# Reading a nanobody interface, one substitution at a time

The target is 2-amino-4-hydroxy-6-hydroxymethyldihydropteridine pyrophosphokinase from Cardiobacteriaceae, an enzyme of folate biosynthesis. The chain shown may be one domain of it. The binder is a nanobody. Every structure and every outcome below is a model's prediction, not a laboratory measurement.

Target: MHQHHTWIAFGSNQDQPIQQLLVARNRLAQHSGVTEIKASSLYKTPPWGYEQQPDFYNAVIHYKTNLSPLKLLELLQTIEQEQHRMRTIKNGPRTLDLDILLFDNETLETDLLTLPHPRMHERAFVIQPLTEISPNICIGKYGKAEALLKQLDTSHQTKLKIEYWK

Starting design: EVQLQESGGGLVQAGGSLRLSCAASGSIFSLAEMGWYRQAPGKQREVVAVIYRYGVTNYVDSVKGRFTISRDNAKNTVYLQMNSLKPEDTAVYYCNVRKPLSYGEREWGKGTLVTVSS

Modelled complex:
């Protein structure tokens, strides 16, 4: 049995976003091919100008898995679909984002999947939670998460203390 | 930046078919979740079909079995094949894209009118 390491970004900004993230995390925990290693705190990013758009809630979770990158992707898509199906869509889209950031040290560029995730190195809301749980992780040619974090503006990020998320 | 342009709308008799196209400009199309939404007069905009960035599709129940969403990554284009059209399908149809790692933001096209006569 092959064991791989993967980091998944969780994000939501509508329709009870923290609840959506909790449901997704629990759904992944039920899958036998995926084992949670370490979860970051939840982070909140308010919109520019305050009160004009919903706050964005996100975290990064480190997993072990015996799934291939494409099978893991299929699982994440299924979870996203399940949560969208459980809500009415008459009032517009409901968002839950589950993104594969890294899979071992693999570099992959296909029509289906790009690893490391494109532009993740430019996103403070990705790099900050990633650094919390894996400060020495390398992001391809861009270097260590810890070093990248020093170059990013994190002033809009709020680290949340949510007891039932830990 | 992504810009979206819909085409293929028009007037069609009930039971007929139309194929909508949505051309996207930009480099994120193969990784993007895209969808078709519609807005009937006096009604809220509603989702019709979604194609996720990995080819998985989903449909609102009222169009299942009649509508098919697909994409051509080489042409940066998403399609909606609409078969067995009903007067209830009359609406302005909008294409959109949801960008990854972007707080769930969507870009919308300007829409294309579909009118289904009985």
């Amino acid at each position: 049995m092959h064991q791989h390491h993967t980091w998944i970004a969780f994000g939501s900004n509508q329709d009870q976003p923290i609840q959506q993230l909790l449901v997704a995390r629990n759904r992944l925990a039920q899958h036998s091919g995926v084992t949670e290693i370490k979860a970051s705190s939840l982070y909140k990013t308010p919109p520019w100008g305050y009160e004009q758009q919903p706050d964005f809630y996100n975290a990064v979770i480190h997993y072990k898995t015996n799934l291939s990158p494409l099978k893991l992707l299929e699982l994440l898509q299924t979870i996203e679909q399940e949560q969208h199906r459980m809500r009415t869509i008459k009032n517009g889209p409901r968002t839950l984002d589950l993104d594969i950031l890294l899979f071992d040290n693999e570099t992959l560029e296909t029509d289906l999947l790009t690893l490391p995730h494109p532009r993740m190195h430019e996103r403070a809301f990705v790099i900050q939670p990633l650094t919390e749980i894996s400060p020495n992780i390398c992001i391809g040619k861009y270097g260590k998460a810890e070093a990248l974090l020093k170059q990013l503006d994190t002033s809009h990020q709020t680290k949340l203390k949510i007891e039932y998320w830990k | 930046e992504v810009q979206l342009q819909e085409s293929g709308g028009g007037l069609v008799q009930a039971g007929g078919s139309l194929r909508l196209s949505c051309a996207a400009s930009g480099s994120i199309f193969s990784l993007a979740e895209m969808g078709w939404y519609r807005q009937a007069p006096g009604k809220q905009r509603e989702v019709v079909a979604v194609i996720y960035r990995y080819g998985v599709t989903n449909y609102v129940d009222s169009v299942k079995g009649r509508f098919t969403i697909s994409r051509d990554n080489a042409k940066n284009t998403v399609y909606l094949q609409m078969n067995s059209l009903k007067p209830e399908d009359t609406a302005v149809y909008y294409c959109n894209v949801r960008k990854p790692l972007s707080y769930g933001e969507r870009e919308w096209g300007k829409g294309t009118l579909v009118t289904v006569s009985s």

Numbering simply counts along each chain as shown.

In the modelled complex, the starting design leans on the target mostly through CDR2 and CDR3. In CDR2, binder R53 pairs its positive charge with target D99 and hydrogen-bonds to the backbone of L98, while Y52, Y54 and V56 rest on target H84, Q77 and Q81. In CDR3, binder L101 sits among target residues that include L101, H117, M120 and F125. Nearby, Y103 stacks against target F56 and F125, and R98 forms a salt bridge with target D97. Framework residues Y37 and V47 touch target P93 and I89.

Each step tests one or more substitutions on the working design, which changes only when a variant is predicted to bind better.

## Step 1: T57L/L101Q

Q: If the working design acquires T57L/L101Q, which way is its binding predicted to move?

A: Probably nowhere; predicted binding stays flat, and the working design is unchanged. Position 57, in CDR2, has no steady target contact with either residue. In CDR3, L101 gives up its mostly greasy surroundings. Q101 instead packs near target L113, T114, H117 and P118, with its side chain hydrogen-bonding to the backbone of T114. The pose shifts too, and binder Y103 leaves target F56. Perhaps glutamine's new polar contacts make up for the lost leucine packing.

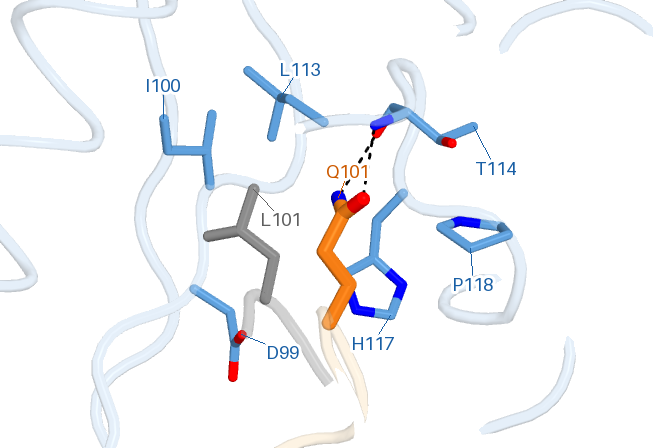
L101Q beside target D99, I100, L113, T114, H117 and P118, with the old side chain gray, the new one orange, the target's residues blue, and the old binder laid onto the new pose. Only one of the repeated predictions is pictured each time, with dashes for its possible hydrogen bonds; the text goes by what most predictions agree on, which may be fewer bonds.

## Step 2: Y52L/T57K

Q: Judge the Y52L/T57K variant: does predicted binding to the target drop?

A: No, it is predicted to hold steady, so neither substitution is kept. Both positions are in CDR2. Y52 rests its ring on target H84, whereas L52 finds no steady partner. K57 reaches nothing lasting, just like T57. The likely inference is that the tyrosine's contact with H84 contributes little in this pose.

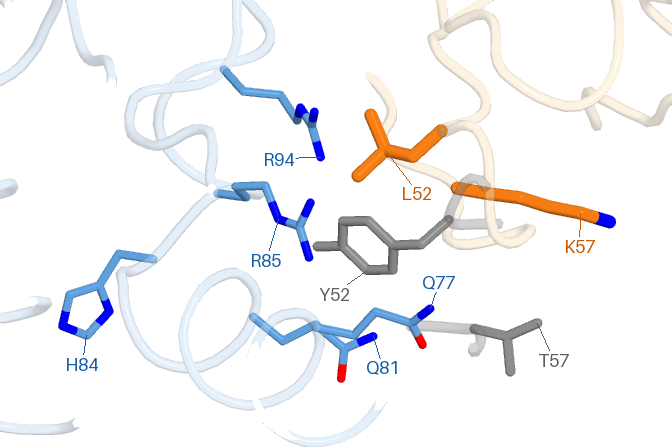
Y52L and T57K, with target Q77, Q81, H84, R85 and R94.

## Step 3: R53V/Y103I/G104Y

Q: Does R53V/Y103I/G104Y raise predicted binding?

A: It doesn't; the model expects weaker binding, and the working design stays as it was. In CDR2, R53 holds a salt bridge with target D99, which an uncharged valine cannot make. In CDR3, Y103 stacks on target F56 and F125, and isoleucine has no aromatic ring to offer there. G104 has no steady contact before the change. The variant's predicted pose is too uncertain to read new contacts from, and the three substitutions cannot be separated. Losing the charge and the ring is a plausible reason, no more.

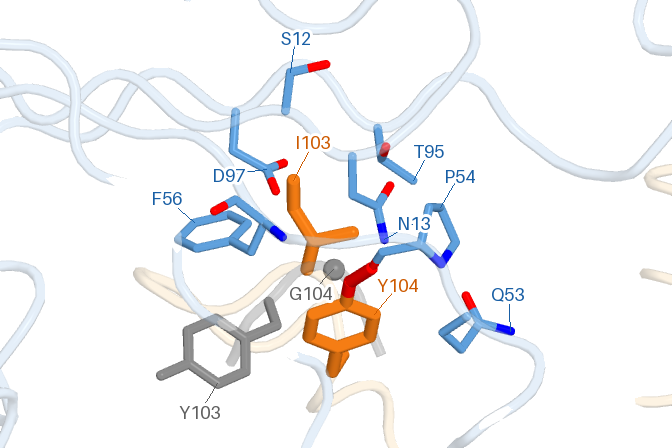
Y103I and G104Y, with target S12, N13, Q53, P54, F56, T95 and D97.

## Step 4: Y52H/R53I/T57N

Q: Would the Y52H/R53I/T57N variant outcompete the working design for the target, as modelled?

A: No, it is predicted to lose, and none of the three CDR2 substitutions is carried forward. Before the change, Y52 rests on target H84, R53 pairs with target D99, and T57 touches nothing steadily. Afterwards the model is unsure where the binder sits, so the new side chains' contacts can't be trusted. Isoleucine, like valine in the previous step, has no charge to offer D99. That may explain the loss, though the substitutions arrive together.

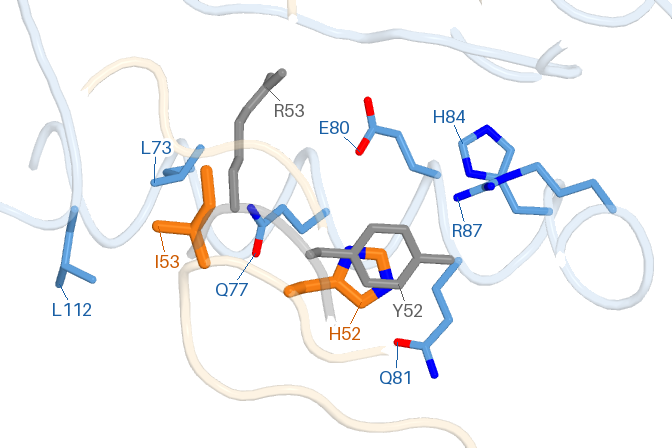
Y52H and R53I, with target L73, Q77, E80, Q81, H84, R87 and L112.

## Step 5: S30Y/L31N/S102T

Q: Does S30Y/L31N/S102T strengthen the predicted binding of the binder to the target?

A: No, predicted binding stays about the same, and the working design does not change. In CDR1, S30 only grazes target D111, while Y30 lies against target L112 and L113. Its neighbor L31 grazes L112, and N31 hydrogen-bonds through its side chain to that residue's backbone. In CDR3, position 102 stays at the edge of the contact area. The pose also shifts, bringing binder R98 close to target R94. Repulsion between those two positive charges may offset what CDR1 gains.

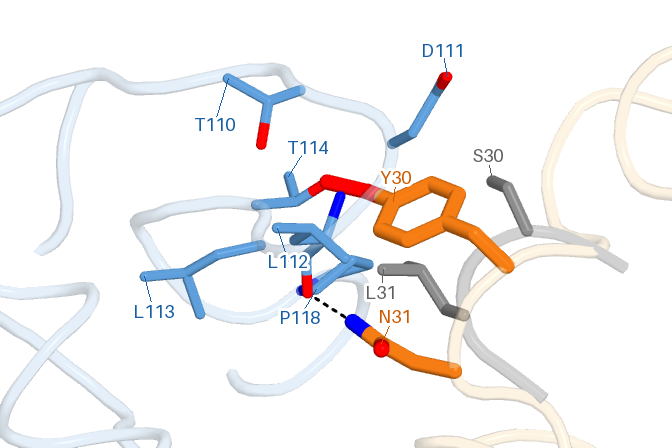
S30Y and L31N, with target T110, D111, L112, L113, T114 and P118.

## Step 6: R98S

Q: Does R98S improve predicted binding to the target?

A: No, it's predicted to be roughly neutral, so R98 stays. This CDR3 arginine packs on target T95 and forms a salt bridge with target D97. The short, uncharged S98 merely grazes target R94. Elsewhere, binder E33 forms a salt bridge with R94, although it also sits near the like-charged D97, and the backbone of binder P100 hydrogen-bonds to target R119. These new contacts may compensate for the lost salt bridge.

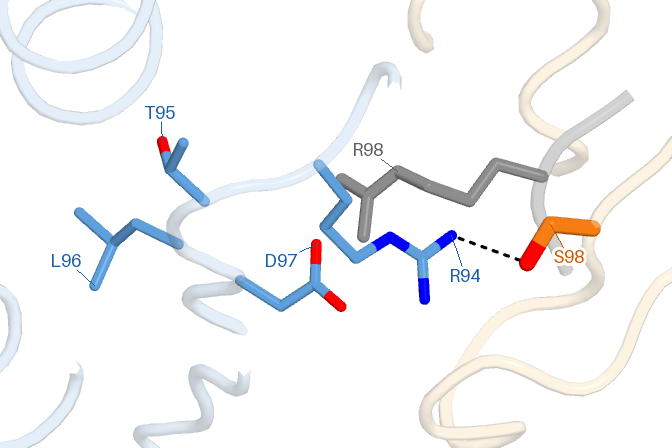
R98S, with target R94, T95, L96 and D97.

## Step 7: V56N

Q: If the working design acquires V56N, which way is its binding predicted to move?

A: Probably nowhere; the prediction is flat, and V56 remains. Both the valine and the asparagine at this CDR2 position pack on target Q81. The two side chains are similar in size, which may be why the swap matters so little. Small packing gains, binder L31 on target L112 and binder V47 on target P93, do not change the ranking.

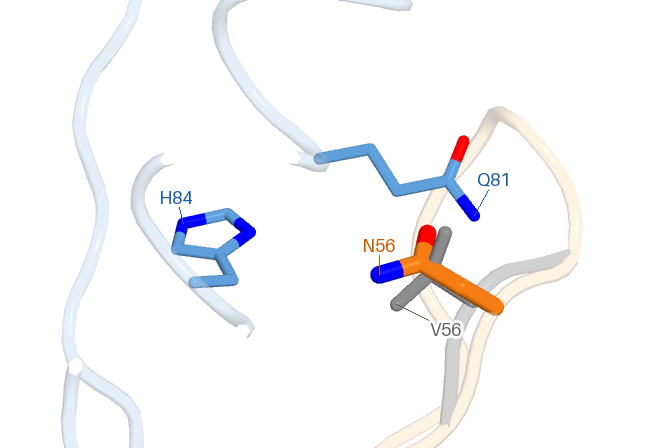
V56N, with target Q81 and H84 and the old binder laid onto the new pose.

## Step 8: S30G/N58H

Q: Judge the S30G/N58H variant: does predicted binding to the target drop?

A: No, it is predicted to hold steady, and the working design is again unchanged. In CDR1, residue 30 only skims target D111, whether serine or glycine. In CDR2, N58 has no steady contact, and H58 comes no closer than a light touch on target H84 and I89. With so little gained or lost at either position, a flat result is unsurprising.

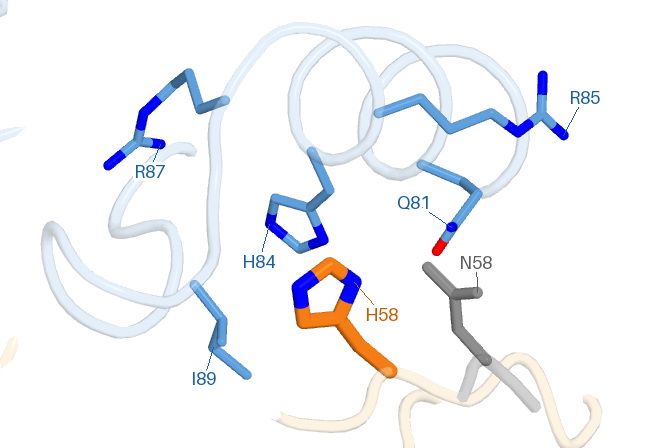
N58H, with target Q81, H84, R85, R87 and I89.

## Step 9: P100R

Q: Does P100R raise predicted binding?

A: It does, and R100 joins the working design. In CDR3, P100 scarcely meets target D99 and H117. R100 forms salt bridges with target E80, D97 and D99, and its side chain also hydrogen-bonds to the backbone of L98. A positive charge among three acidic residues is the likely reason for the gain. The pose shifts as well: binder N58 now hydrogen-bonds to the backbone of target H84, the backbone of binder G104 to target N13, and binder R106 to target Q14. Binder L101 no longer packs on target M120.

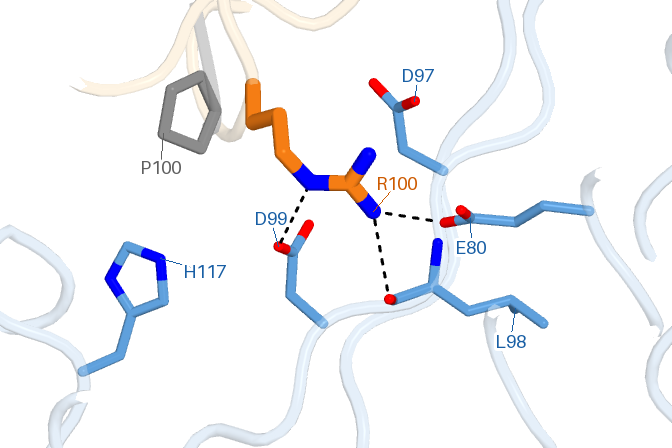
P100R, with target E80, D97, L98, D99 and H117.

## Step 10: E33S/V56L

Q: Would the E33S/V56L variant outcompete the working design for the target, as modelled?

A: Yes, plausibly it would, and both substitutions are carried forward. In CDR1, E33 lightly touches target P93, R94 and T95, while S33 has no steady contact. In CDR2, V56 packs on target Q81 and R85, while the longer L56 packs on H84 and R85. Leucine's larger greasy surface may help, but the two substitutions come together, so the credit cannot be divided.

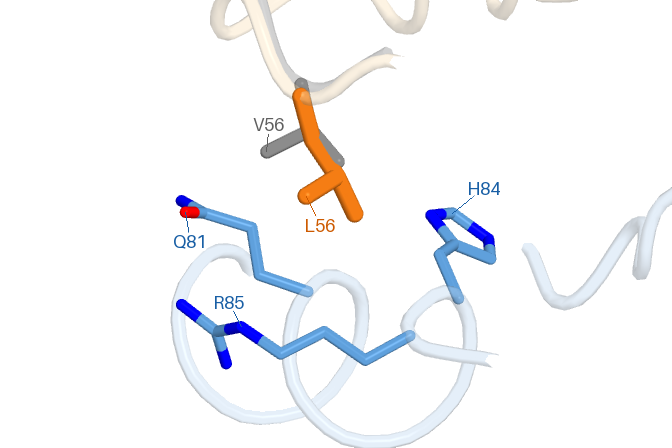
V56L, with target Q81, H84 and R85.

## Step 11: F29A/E105W

Q: Does F29A/E105W strengthen the predicted binding of the binder to the target?

A: Yes, the prediction is stronger binding, and both substitutions enter the working design. F29, in CDR1, has no steady target contact, and neither does A29. In CDR3, E105 packs only on target Q53, whereas W105 spreads over P47, W48, Y50 and Q53. The backbone of binder R106 also gains a hydrogen bond to Q53. A broad aromatic side chain suits a patch containing proline, tryptophan and tyrosine, so W105 is the likelier contributor, though it is not tested alone.

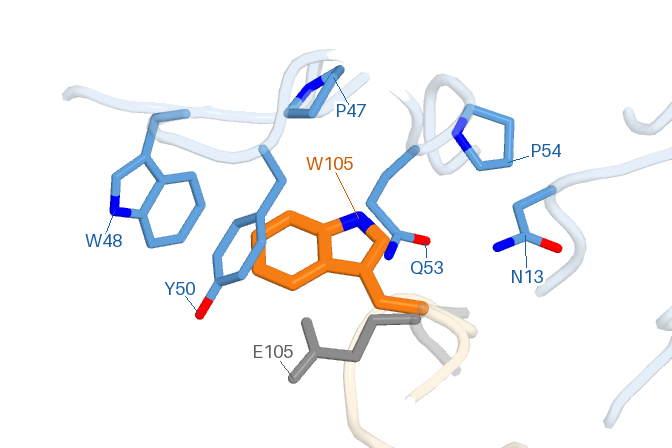
E105W, with target N13, P47, W48, Y50, Q53 and P54.

## Step 12: M34A/Y54L/K99R

Q: Does M34A/Y54L/K99R improve predicted binding to the target?

A: Yes, it is predicted to, and all three substitutions are kept. The contacts do not explain why. M34, in CDR1, has no steady target contact before or after. In CDR2, Y54 packs on target E80 and Q81 and hydrogen-bonds to H84 and to the backbone of Q81. L54 gives that up and packs on Q77 instead. In CDR3, K99 and R99 both merely brush target D97, with the same positive charge. On paper this looks like a loss of contact, a reminder that contacts alone don't settle a ranking.

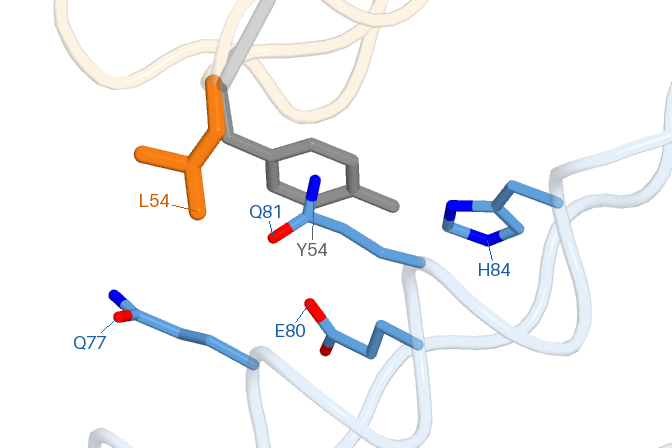
Y54L, with target Q77, E80, Q81 and H84.

## Step 13: R53K

Q: If the working design acquires R53K, which way is its binding predicted to move?

A: Probably nowhere; predicted binding stays flat, and R53 remains. In the present pose this CDR2 arginine no longer holds target D99, which R100 now engages. It only skims target Q77, and K53 has no steady contact at all. With so little at stake, exchanging one positive side chain for another would be expected to matter little.

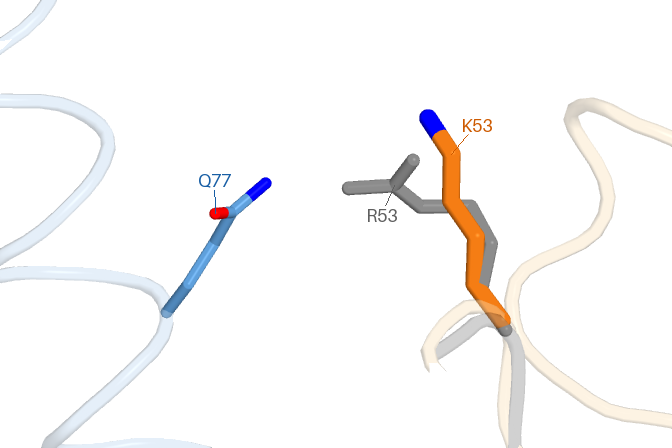
R53K, with target Q77.

## Step 14: Y59F/G104L

Q: Judge the Y59F/G104L variant: does predicted binding to the target drop?

A: Yes, it is predicted to drop by a large margin, and neither substitution is kept. In CDR2, Y59 and F59 touch target I89 equally lightly. In CDR3, the backbone of G104 hydrogen-bonds to target N13, but L104 loses that bond and only grazes Q53. Binder Y103 loses its own backbone bond to N13, N58 its packing on I89, and K64 its side-chain bond to the backbone of R87. Leucine's added bulk may not fit where glycine did, though the pair is not tested separately.

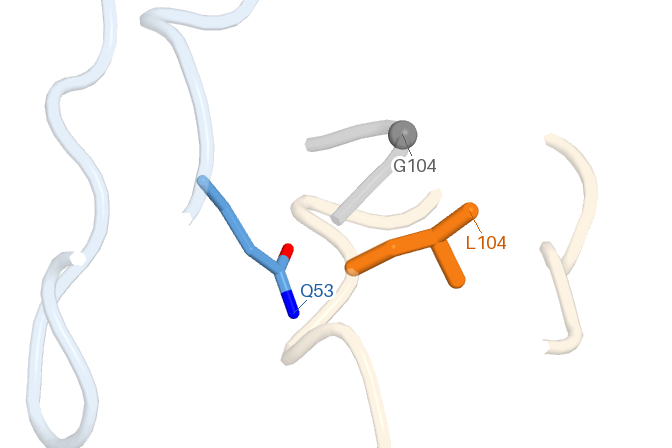
G104L, with target Q53 and the old binder laid onto the new pose.

## Step 15: S102T/Y103G

Q: Does S102T/Y103G raise predicted binding?

A: It doesn't; the prediction is weaker binding, and the working design stands. Both positions are in CDR3. Residue 102 grazes target R123 and F125 as either serine or threonine. Y103 packs on target T45, W48, F56 and F125, and its backbone hydrogen-bonds to N13. G103 keeps only faint touches. Removing the whole aromatic side chain is the likelier cause, though the two substitutions are made together.

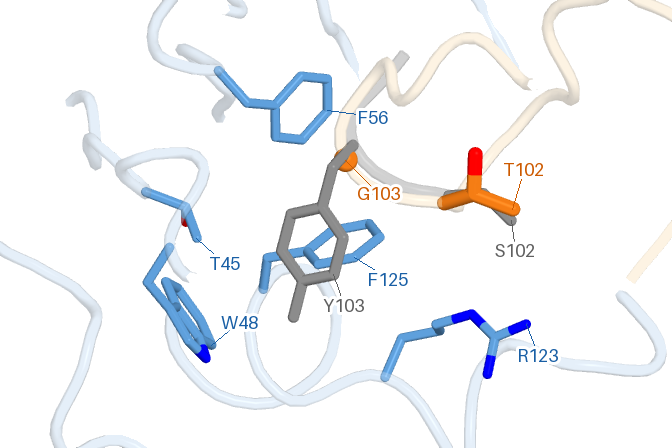
Y103G and S102T, with target T45, W48, F56, R123 and F125.

## Step 16: R100S

Q: Would the R100S variant outcompete the working design for the target, as modelled?

A: No, it is predicted to lose badly, so R100 stays. This CDR3 arginine holds salt bridges with target E80, D97 and D99. S100 makes only hydrogen bonds, to target H117 and, through its backbone, to R119. The pose shifts, and binder Y52 loses its side-chain bond to the backbone of target R94. The likely reason is that serine has no charge to answer the acidic cluster.

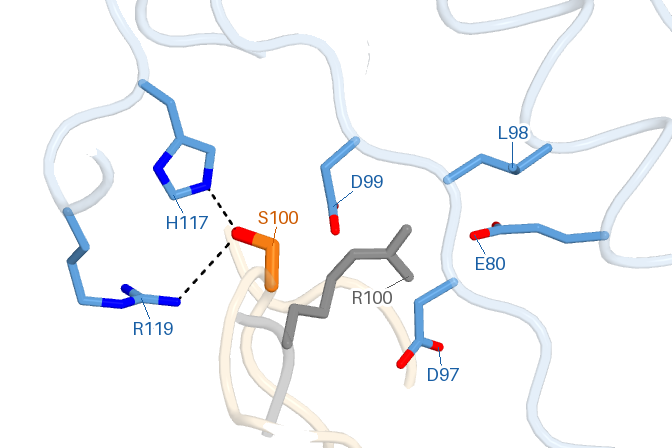
R100S, with target E80, D97, L98, D99, H117 and R119.

## The best design and what this target wants

The best design carries P100R, E33S, V56L, F29A, E105W, M34A, Y54L and K99R. It is predicted to bind far better than the starting design, and its modelled interface is confident.

Final design: EVQLQESGGGLVQAGGSLRLSCAASGSIASLASAGWYRQAPGKQREVVAVIYRLGLTNYVDSVKGRFTISRDNAKNTVYLQMNSLKPEDTAVYYCNVRRRLSYGWREWGKGTLVTVSS

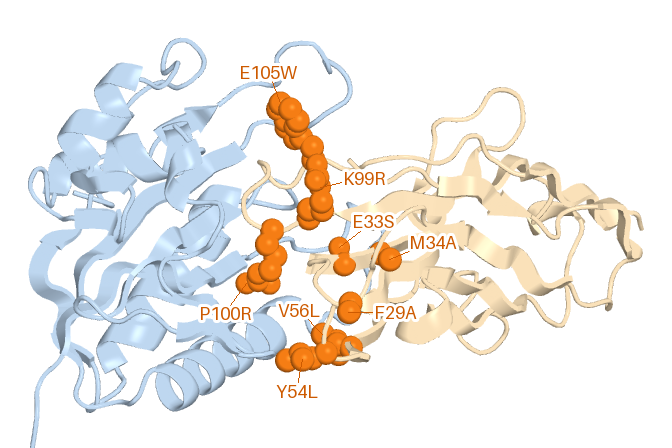
The whole final complex, with the target pale blue, the binder pale orange, and the side chains that differ from the start as orange spheres.

The predictions favor, above all, a positive side chain at binder position 100, facing target E80, D97 and D99. This is the best-supported lesson, because arginine is tested there alone in both directions: gaining it helps, and losing it hurts badly.

Next comes the aromatic end of CDR3. Y103 sits among target T45, W48, F56 and F125, and both variants that remove its ring are predicted to be worse, though each carries other substitutions. A tryptophan at 105 appears to suit target P47, W48, Y50 and Q53, with the same caution about its companion. Between them, position 104 seems best left as glycine: both variants with a bulky residue there fare worse, again in company.

CDR2 wants modest greasy packing. Leucines at 54 and 56 belong to improved designs, resting near target Q77, H84 and R85, but neither is proven alone. Position 53 tolerates lysine once R100 is in place. Uncharged replacements there appear only in weaker variants, tested together with other changes before R100 arrives.

Some contacts look more important than they prove. Replacing R98 or L101 leaves predicted binding flat in the early pose, and neither is retested in the final one. The predictions therefore favor keeping R100, the ring at 103 and the small residue at 104, and avoiding changes that strip charge from the acidic cluster or crowd the tight turn of contacts beside target N13.